Designing a minibinder against an archaeal DUF835 protein

This site on a DUF835 domain-containing protein from Archaea poses a problem of mixed chemistry. Nonpolar side chains lie among charges of both signs, hydroxyl groups and exposed loop backbone. A binder has to cover the greasy parts while offering partners to the polar groups from which it displaces water. All structures and binding effects here were predicted by computation, and none was measured.

Target sequence: MMQVILRQGNLYMLQGRDPSKLFNLCNNTKNQGGKILCITRIHPNQLKEEYGIPQDQTIWISQTVGSRNINPQNMGILTETVVRFLSTNVKSIVFLEGLEYLMAQNDFTKILKFINHVYEAVAINKSIMVFSMDPRAFSAREIAFLEKCAVAIDENDEVIIRMSD

Starting minibinder, 84 residues: PTPLERELEEVKKEVEEVEKDPKLEAIERLDEKLDKIRERFLKGGDIEMADKVLPVKNALIRAREIVDYRMYEEGIERRRGRRR

Predicted structure:
């Protein structure tokens, strides 16, 4: 177990099967006054009940139509949503749960294109994005491609987010 | 086909059955079997066969979504006291 400090301008890959660490990190950030966006296939009602994450700061990845819903097969809208949030909210943090779910609904080429776009967006806007993924759902080659853009974090690491002035 | 390749084919057939009637316990059991099969291919240096396990795991990930949504709908109906 290691202490890892997440810093502005970087994209992070939280490797693990249990999404609770991502959601706890999201809630802690929100409680400290951070502007957050949490993107997940877990329904926003459940996130609010279990983790205290407000529904107006959540995007539900679902085939159900809704103003804060994004179809998992529409990676273009997801990309635009994340990039717009980062560019309009200084010192913001985006949390995305379950990259393997998006992978199962798309192909890796589309996933990598999304990752490259958000990698550039966090660098330009001096923001942070953390996405979770189950490494057992990806090939070694796919993980190697993701590691060119995202710094890997183990789910057992102690994570601290540091936003500077 | 090798015995390990036969194991993968048997699990693939089980995954196809789970896709028709997804149940969390079956999904979790089969996912663990696939992880072990993939690990054995990797230890044997058969990276191509190890990679062929991943589409089968993707099918289980999609099946898990069906179970998760079903459980969500049951929670909503119980909370509201309505049945549909």
């Amino acid at each position: 177990m290691m202490q890892v400090i997440l810093r502005q301008g970087n994209l992070y890959m939280l490797q693990g099967r249990d999404p609770s660490k991502l959601f706890n990190l999201c809630n802690n950030t929100k409680n400290q006054g951070g502007k957050i966006l949490c993107i997940t296939r877990i329904h926003p009602n459940q996130l609010k009940e279990e983790y205290g994450i407000p529904q107006d700061q959540t995007i539900w990845i679902s085939q159900t139509v809704g103003s804060r819903n994004i179809n998992p097969q529409n990676m273009g809208i997801l990309t635009e949503t994340v990039v717009r949030f980062l560019s309009t909210n200084v010192k913001s943090i985006v949390f995305l749960e379950g990259l393997e779910y998006l992978m199962a609904q798309n192909d890796f080429t589309k996933i990598l294109k999304f990752i490259n776009h958000v990698y550039e967006a966090v660098a330009i806007n001096k923001s942070i994005m953390v996405f979770s993924m189950d490494p057992r759902a990806f090939s070694a080659r796919e993980i190697a491609f993701l590691e060119k853009c995202a710094v890997a974090i183990d789910e057992n690491d102690e994570v601290i987010i540091r936003m500077s002035d | 086909p090798t015995p390990l390749e036969r194991e993968l084919e048997e699990v693939k057939k089980e995954v196809e059955e789970v896709e028709k009637d997804p149940k969390l316990e079956a999904i979790e059991r089969l996912d663990e079997k696939l992880d072990k099969i993939r690990e054995r291919f990797l230890k044997g240096g058969d990276i191509e066969m190890a990679d062929k396990v991943l589409p089968v795991k993707n099918a289980l990930i999609r099946a898990r979504e069906i179970v998760d949504y079903r459980m969500y709908e049951e929670g909503i109906e119980r909370r509201r006291g309505r049945r549909r």

At the start, the binder's third helix supplied most of the interface, from L54 against target A137, F138 and S139, through I61 against target E100, Y101 and A104, to Y72 against target H43. On its second helix, D35 formed salt bridges with target R17 and R136. Every swap below was in the binder, and each variant was made from, and compared with, the best design so far.

1. R38Q replaced an arginine on the second helix that hydrogen-bonded to the backbone of target F138. Predicted affinity fell sharply, and R38 stayed. The variant could not be placed reliably on the target, so its contacts were unknown. Glutamine is shorter and neutral, and it may have been unable to reach that backbone.

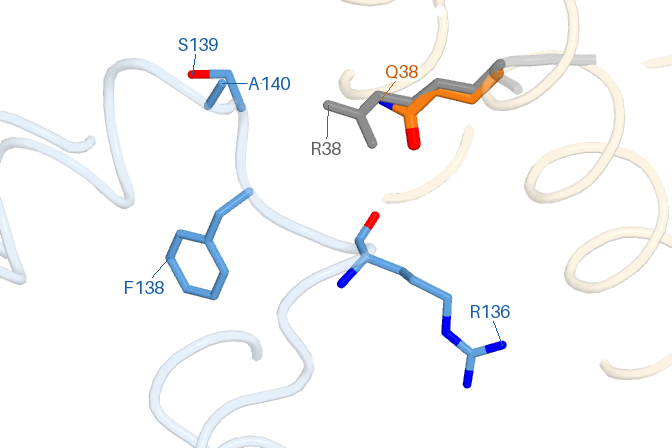
R38Q laid onto the earlier design's pose near target R136, F138 and S139, with the old side chain gray, the new one orange and target residues blue. These views use one predicted model apiece and draw its polar contacts as dashes; some don't hold up in repeat predictions, and the text doesn't count them.

2. N58R/R78Y changed a third-helix asparagine that rested against target A104 and a loop arginine with no lasting target contact. Predicted affinity rose, and both swaps were carried forward. R58 lay against target M103 and A104, hydrogen-bonded to the backbone of A137 and formed a salt bridge with E142, while binder Y78 found no steady partner. Arginine's long stem and charged tip plausibly suited this mixed patch, although the pairing left each swap's share uncertain.

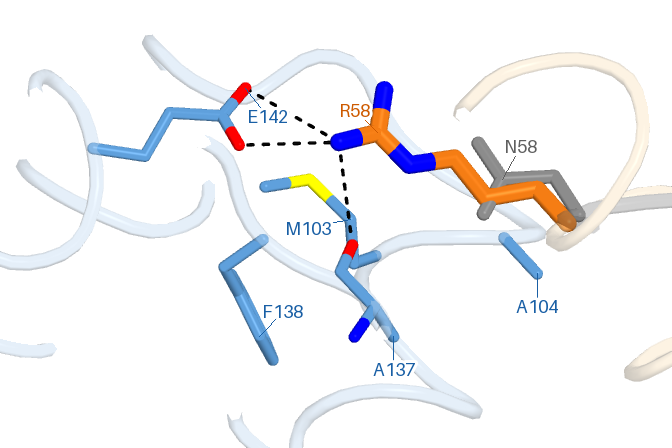
N58R among target M103, A104, A137, F138 and E142.

3. D68E lengthened a third-helix aspartate that had no steady target contact in the best design so far. Predicted affinity was essentially unchanged, and the swap was set aside. E68 only grazed target R41, apparently too lightly for the extra reach to matter.

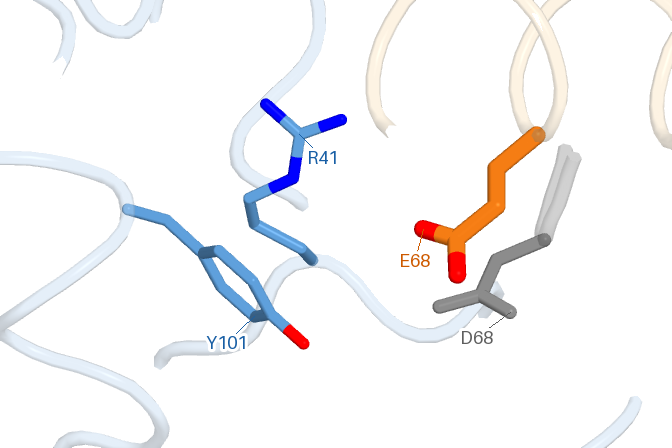
D68E beside target R41 and Y101.

4. D31L/E32D/E65D altered three acids. On the second helix, D31 formed a salt bridge with target R17, and E32 brushed target R17 and R136. On the third, E65 lay against target R41 and hydrogen-bonded to Q105. Predicted affinity held level, so none was kept. L31 and D32 made no steady contact, D65 paired with the charge of target R41, and the binder shifted, losing its packing against target E100 and W60 while gaining some against T64 and Q46. Gains and losses may have cancelled.

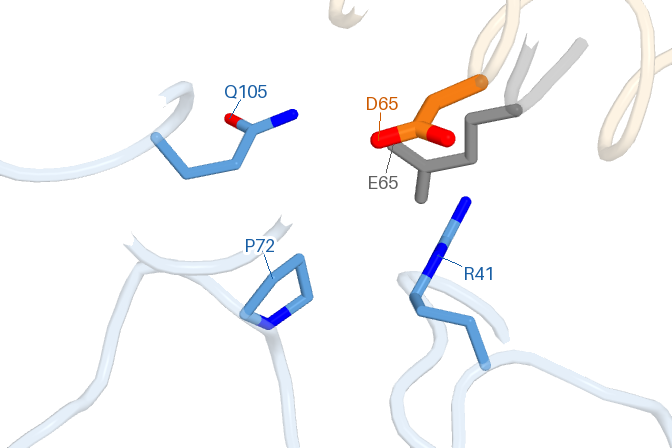
E65D with target R41, P72 and Q105.

5. R62K exchanged a third-helix arginine that leaned on target A104 and hydrogen-bonded to its backbone. There was no clear change in predicted affinity, and R62 remained. Lysine lost the hydrogen bond but lay against target A104 and Q105, suggesting that another long, positive side chain could serve without that bond.

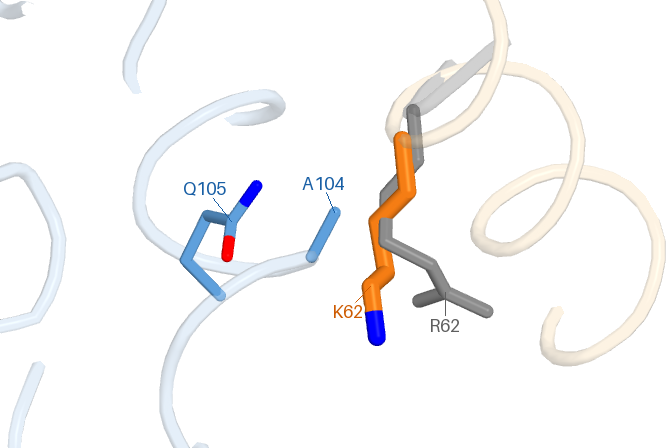
R62K next to target A104 and Q105.

6. Y69E replaced a third-helix tyrosine that rested on target W60. Predicted affinity rose, making this the best design so far. E69 hydrogen-bonded to target S62 and T64, and the bond from binder R38 to the target F138 backbone reappeared. A carboxylate readily accepts hydrogen bonds from hydroxyl groups, so it probably suited this polar loop better than the ring had suited the tryptophan.

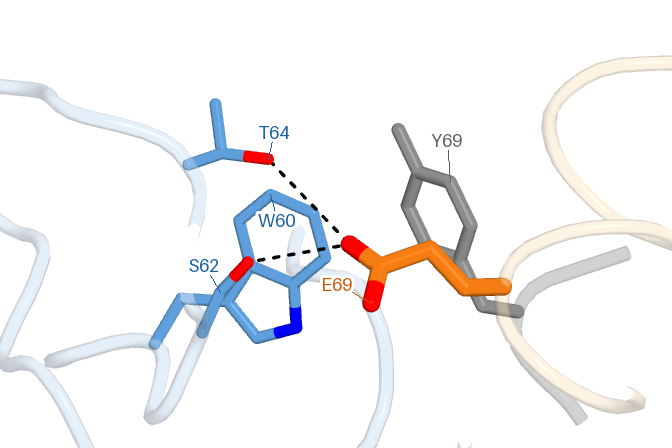
Y69E with target W60, S62 and T64.

7. E65I/Y72R changed two third-helix residues. E65 had a salt bridge and a backbone hydrogen bond with target R41, lay against R41 and Y101, and hydrogen-bonded to Q105. Binder Y72 touched target H43. Predicted affinity stayed about the same, and neither swap was retained. I65 nestled against target Y101 and Q105, while R72 still touched target H43 but brought positive charge near R41. The binder shifted, and its E69 lost the bonds to target S62 and T64. Nonpolar packing may have offset these costs.

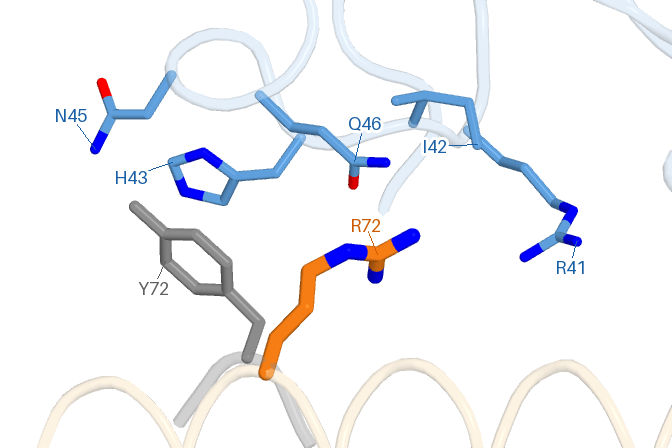
Y72R near target R41, H43 and Q46.

8. R64L/E65M/D68E also lay on the third helix, where R64 had no steady partner, E65 engaged target R41, Y101 and Q105, and D68 skimmed target R41. The variant rose in predicted affinity, and all three swaps were carried forward. M65 kept the backbone hydrogen bond to target R41 and fitted against R41, P72, Y101 and Q105. Binder E68 formed a salt bridge with target R41, and L64 lightly touched target Y101. Flexible methionine may have filled the space while E68 took over the charge pairing. That would fit D68E doing little while E65 was present, but no single swap could be credited.

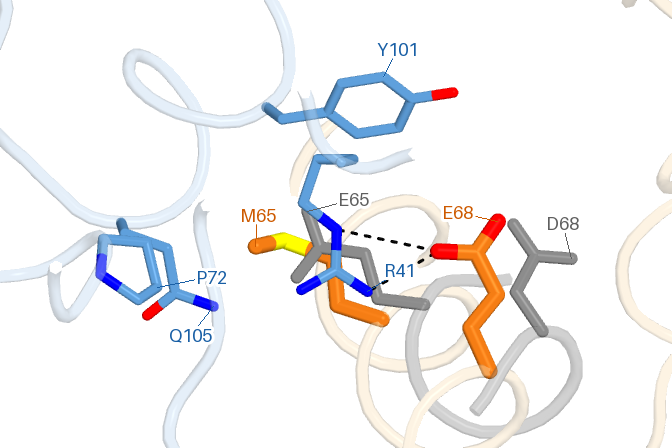
E65M and D68E among target R41, P72, Y101 and Q105.

9. E77P put proline in place of a loop glutamate that had no steady hold on the target. Predicted affinity hardly moved, and the swap was dropped. Proline made no lasting contact either, and a new backbone hydrogen bond from binder Y78 to target Q46 brought no evident benefit.

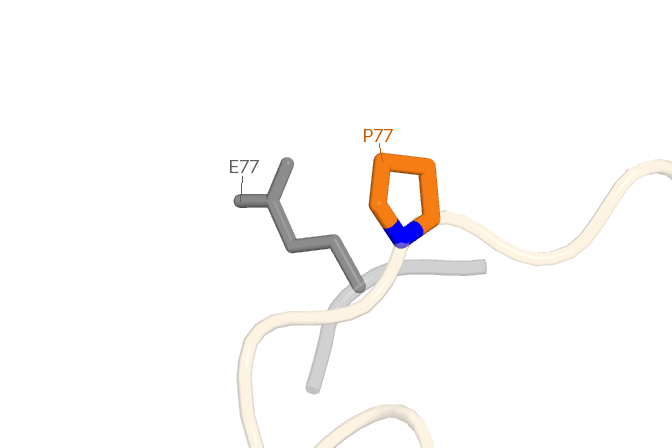
E77P, with no target residue close enough to be drawn.

10. D21N/A63S changed a loop aspartate and a third-helix alanine, neither in steady contact with the target. With predicted affinity about the same, both were left behind. The new side chains also stayed out of the interface, which probably explained the result. Binder E77 came near the like-charged target E49 without apparent cost.

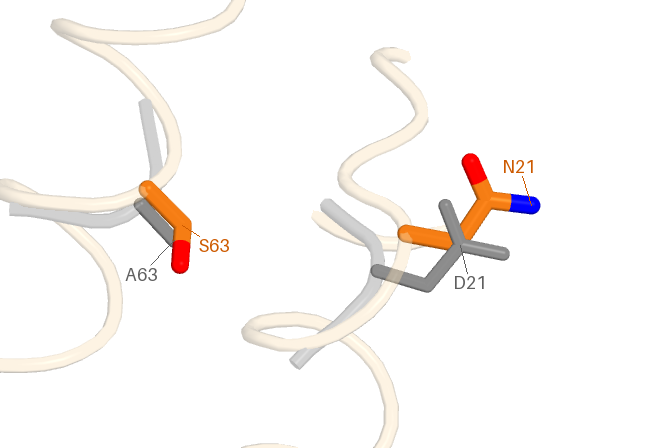
D21N and A63S, with no target residue near enough to show.

11. R58I/M65I put isoleucine at two interface positions. R58 had engaged target M103, A104, A137 and E142, and M65 had fitted against target R41, P72, Y101 and Q105. Predicted affinity fell steeply, and the variant was discarded. No trustworthy bound arrangement emerged. Isoleucine has neither arginine's reach nor its charge, a likely problem at position 58, though the loss of methionine could also have contributed.

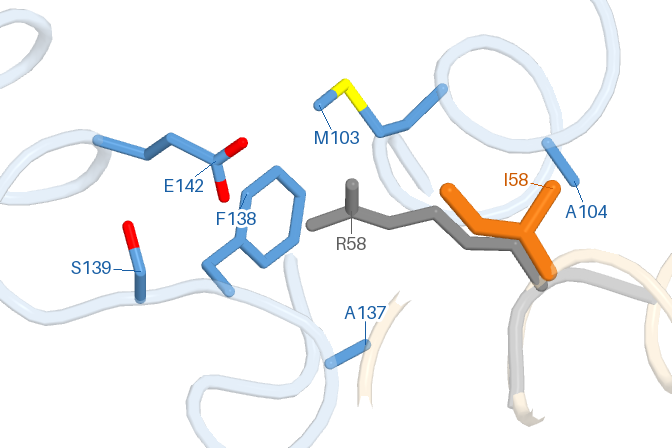
R58I laid onto the earlier design's pose near target M103, A104, A137 and E142.

12. E32D/K52R made charge-preserving swaps on the second and third helices, at residues without steady target partners. Predicted affinity remained level, and neither was adopted. D32 and R52 were equally uninvolved, so the target presumably met much the same surface.

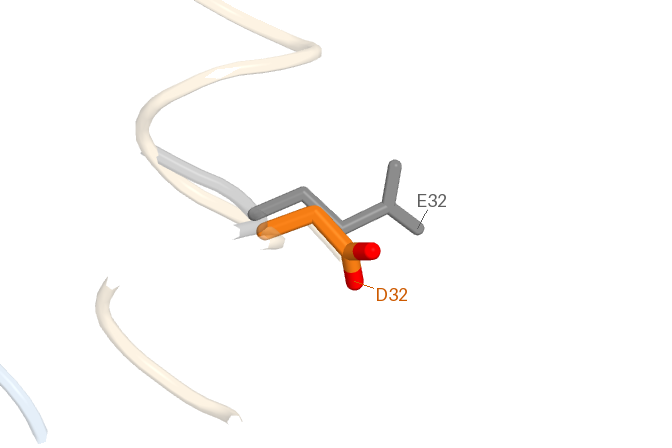
E32D, with no target residue within drawing range.

13. K23R replaced a loop lysine that made no lasting contact with the target. The swap left predicted affinity about where it was and was not kept. R23 found no partner either. Elsewhere, binder E77 approached target E49 and binder Y78 gained a backbone hydrogen bond to target Q46, to no evident net effect.

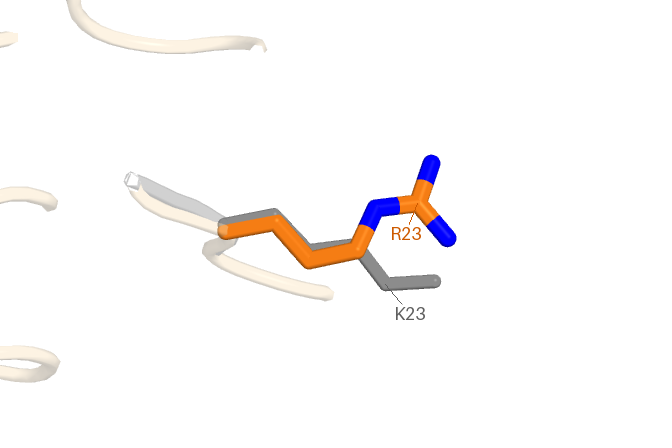
K23R, with no target residue close enough to appear.

14. R62N/L64Y changed an arginine that lay against target A104 and Q105, bonding to the A104 backbone, and a leucine that grazed target Y101. Predicted affinity fell, so R62 and L64 stayed. N62 kept the contacts with target A104 and hydrogen-bonded to Q105, while Y64 settled against target Y101. These local contacts did not explain the fall. Binder E69 lost its bond to target T64, a possible cost, but new contacts also appeared with target I42 and H43.

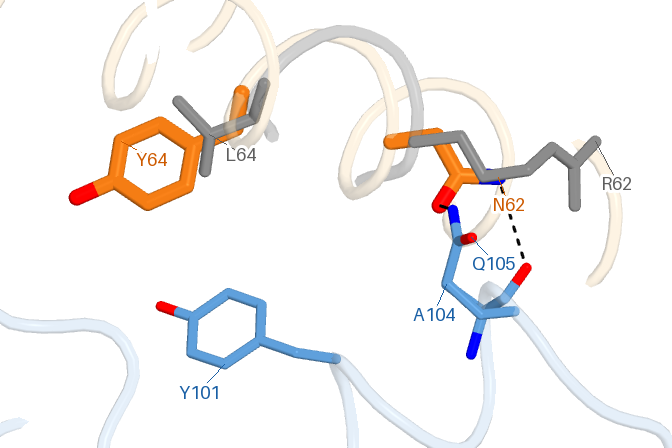
R62N and L64Y beside target Y101, A104 and Q105.

15. L64F/M65D/Y78R replaced the methionine lodged against target R41, P72, Y101 and Q105, along with L64 and Y78, which only brushed target Y101 and Q46 respectively. A large fall in predicted affinity followed, and the swaps were rejected. F64 still only brushed target Y101, and R78 had no steady contact. D65 formed a salt bridge with target R41 but lacked methionine's packing, and binder E69 lost its bond to target T64. Lost packing was a plausible cause, though it could not be separated from the other changes.

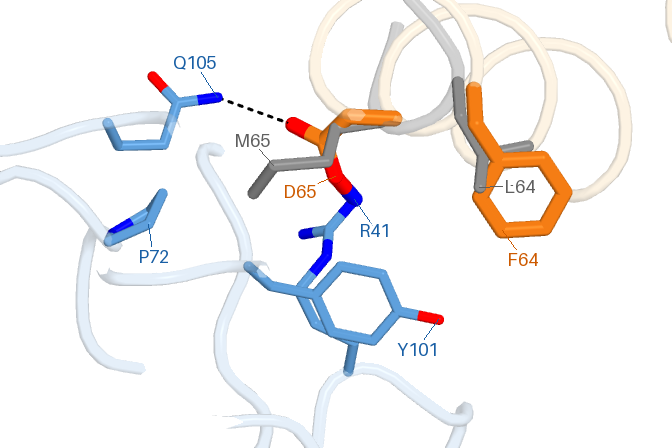
M65D and L64F with target R41, P72, Y101 and Q105.

16. R38W put a bulky aromatic ring in place of the arginine bonded to the target F138 backbone. Predicted affinity fell, and R38 was retained. W38 lay against target R136, and binder E39 gained a salt bridge to the same residue, but the backbone bond was gone. Together with R38Q, this suggested that arginine's far-reaching hydrogen-bond donors were hard to replace with either a shorter amide or extra packing.

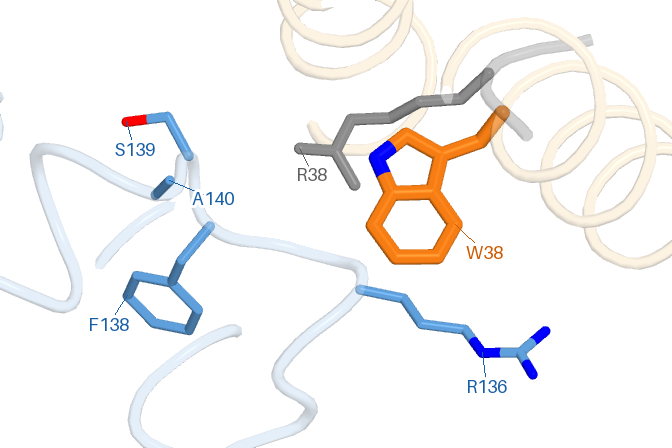
R38W near target R136, F138, S139 and A140.

17. R58S shortened the arginine that spanned target M103, A104, the A137 backbone and E142. Predicted affinity fell a long way, and R58 stayed. Serine touched only target A104, losing the salt bridge, the backbone bond and the contact with M103. This lone swap isolated the importance of R58, though not which of its interactions mattered most.

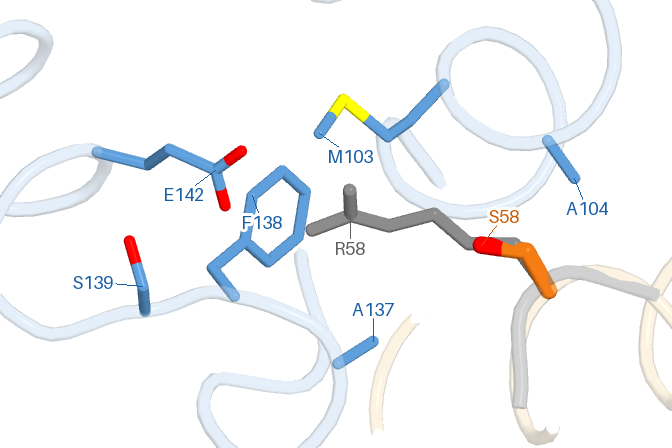
R58S among target M103, A104, A137 and E142.

18. R58Y/M65D changed that same arginine and the methionine set against target R41, P72, Y101 and Q105. Predicted affinity fell sharply, and neither swap was kept. Y58 covered target M103, A104 and A137 and preserved the backbone bond, but had no salt bridge to E142. D65 paired with target R41 and both touched and hydrogen-bonded to Y101, while binder D31 and D35 lost their salt bridges to target R17. The missing charge pairs and the reduced packing at position 65 may all have contributed.

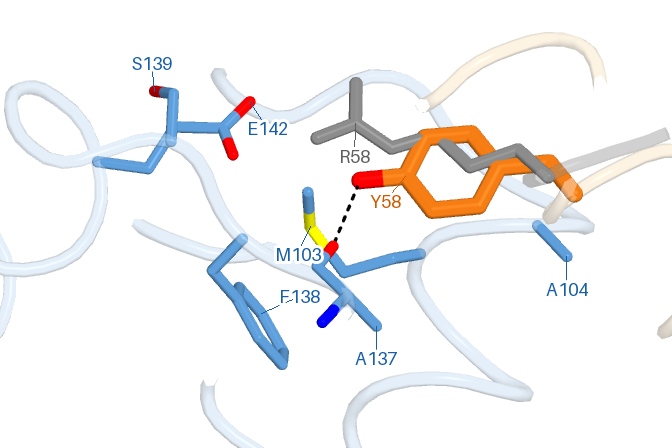
R58Y among target M103, A104, A137 and E142.

The best design overall was variant 8, which carried N58R/R64L/E65M/D68E/Y69E/R78Y. Its predicted affinity was far above that of the start, and its interface was modelled with confidence.

Final sequence: PTPLERELEEVKKEVEEVEKDPKLEAIERLDEKLDKIRERFLKGGDIEMADKVLPVKRALIRALMIVEERMYEEGIEYRRGRRR

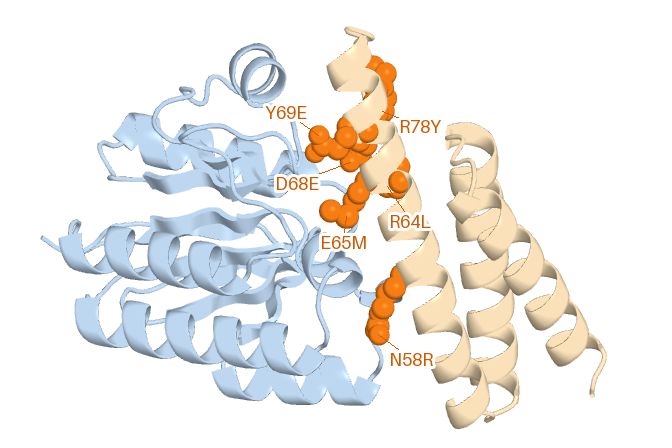
The whole final complex, with the target pale blue, the binder pale orange and the side chains that differ from the start as orange spheres.

The predictions most clearly favored arginine at two binder positions: 38, reaching the target F138 backbone, and 58, lying across target M103 and A104 to reach the A137 backbone and E142. They also favored glutamate over tyrosine at 69, facing target S62 and T64. On the evidence of combined swaps only, they favored methionine at 65, against target P72 and Y101, with glutamate at 68 to pair with target R41. Position 62 accepted either arginine or lysine. Binder D35, L54 and I61 supplied further charge pairing and nonpolar packing, but were never varied.

The changes to avoid, by these predictions, were replacing R38 or R58 with neutral side chains, whether small or aromatic, and combinations that traded M65 for a short acid. Swaps confined to positions without target contact made little difference. The modelled target favored long side chains that reached its polar partners, arranged around a well-packed nonpolar center.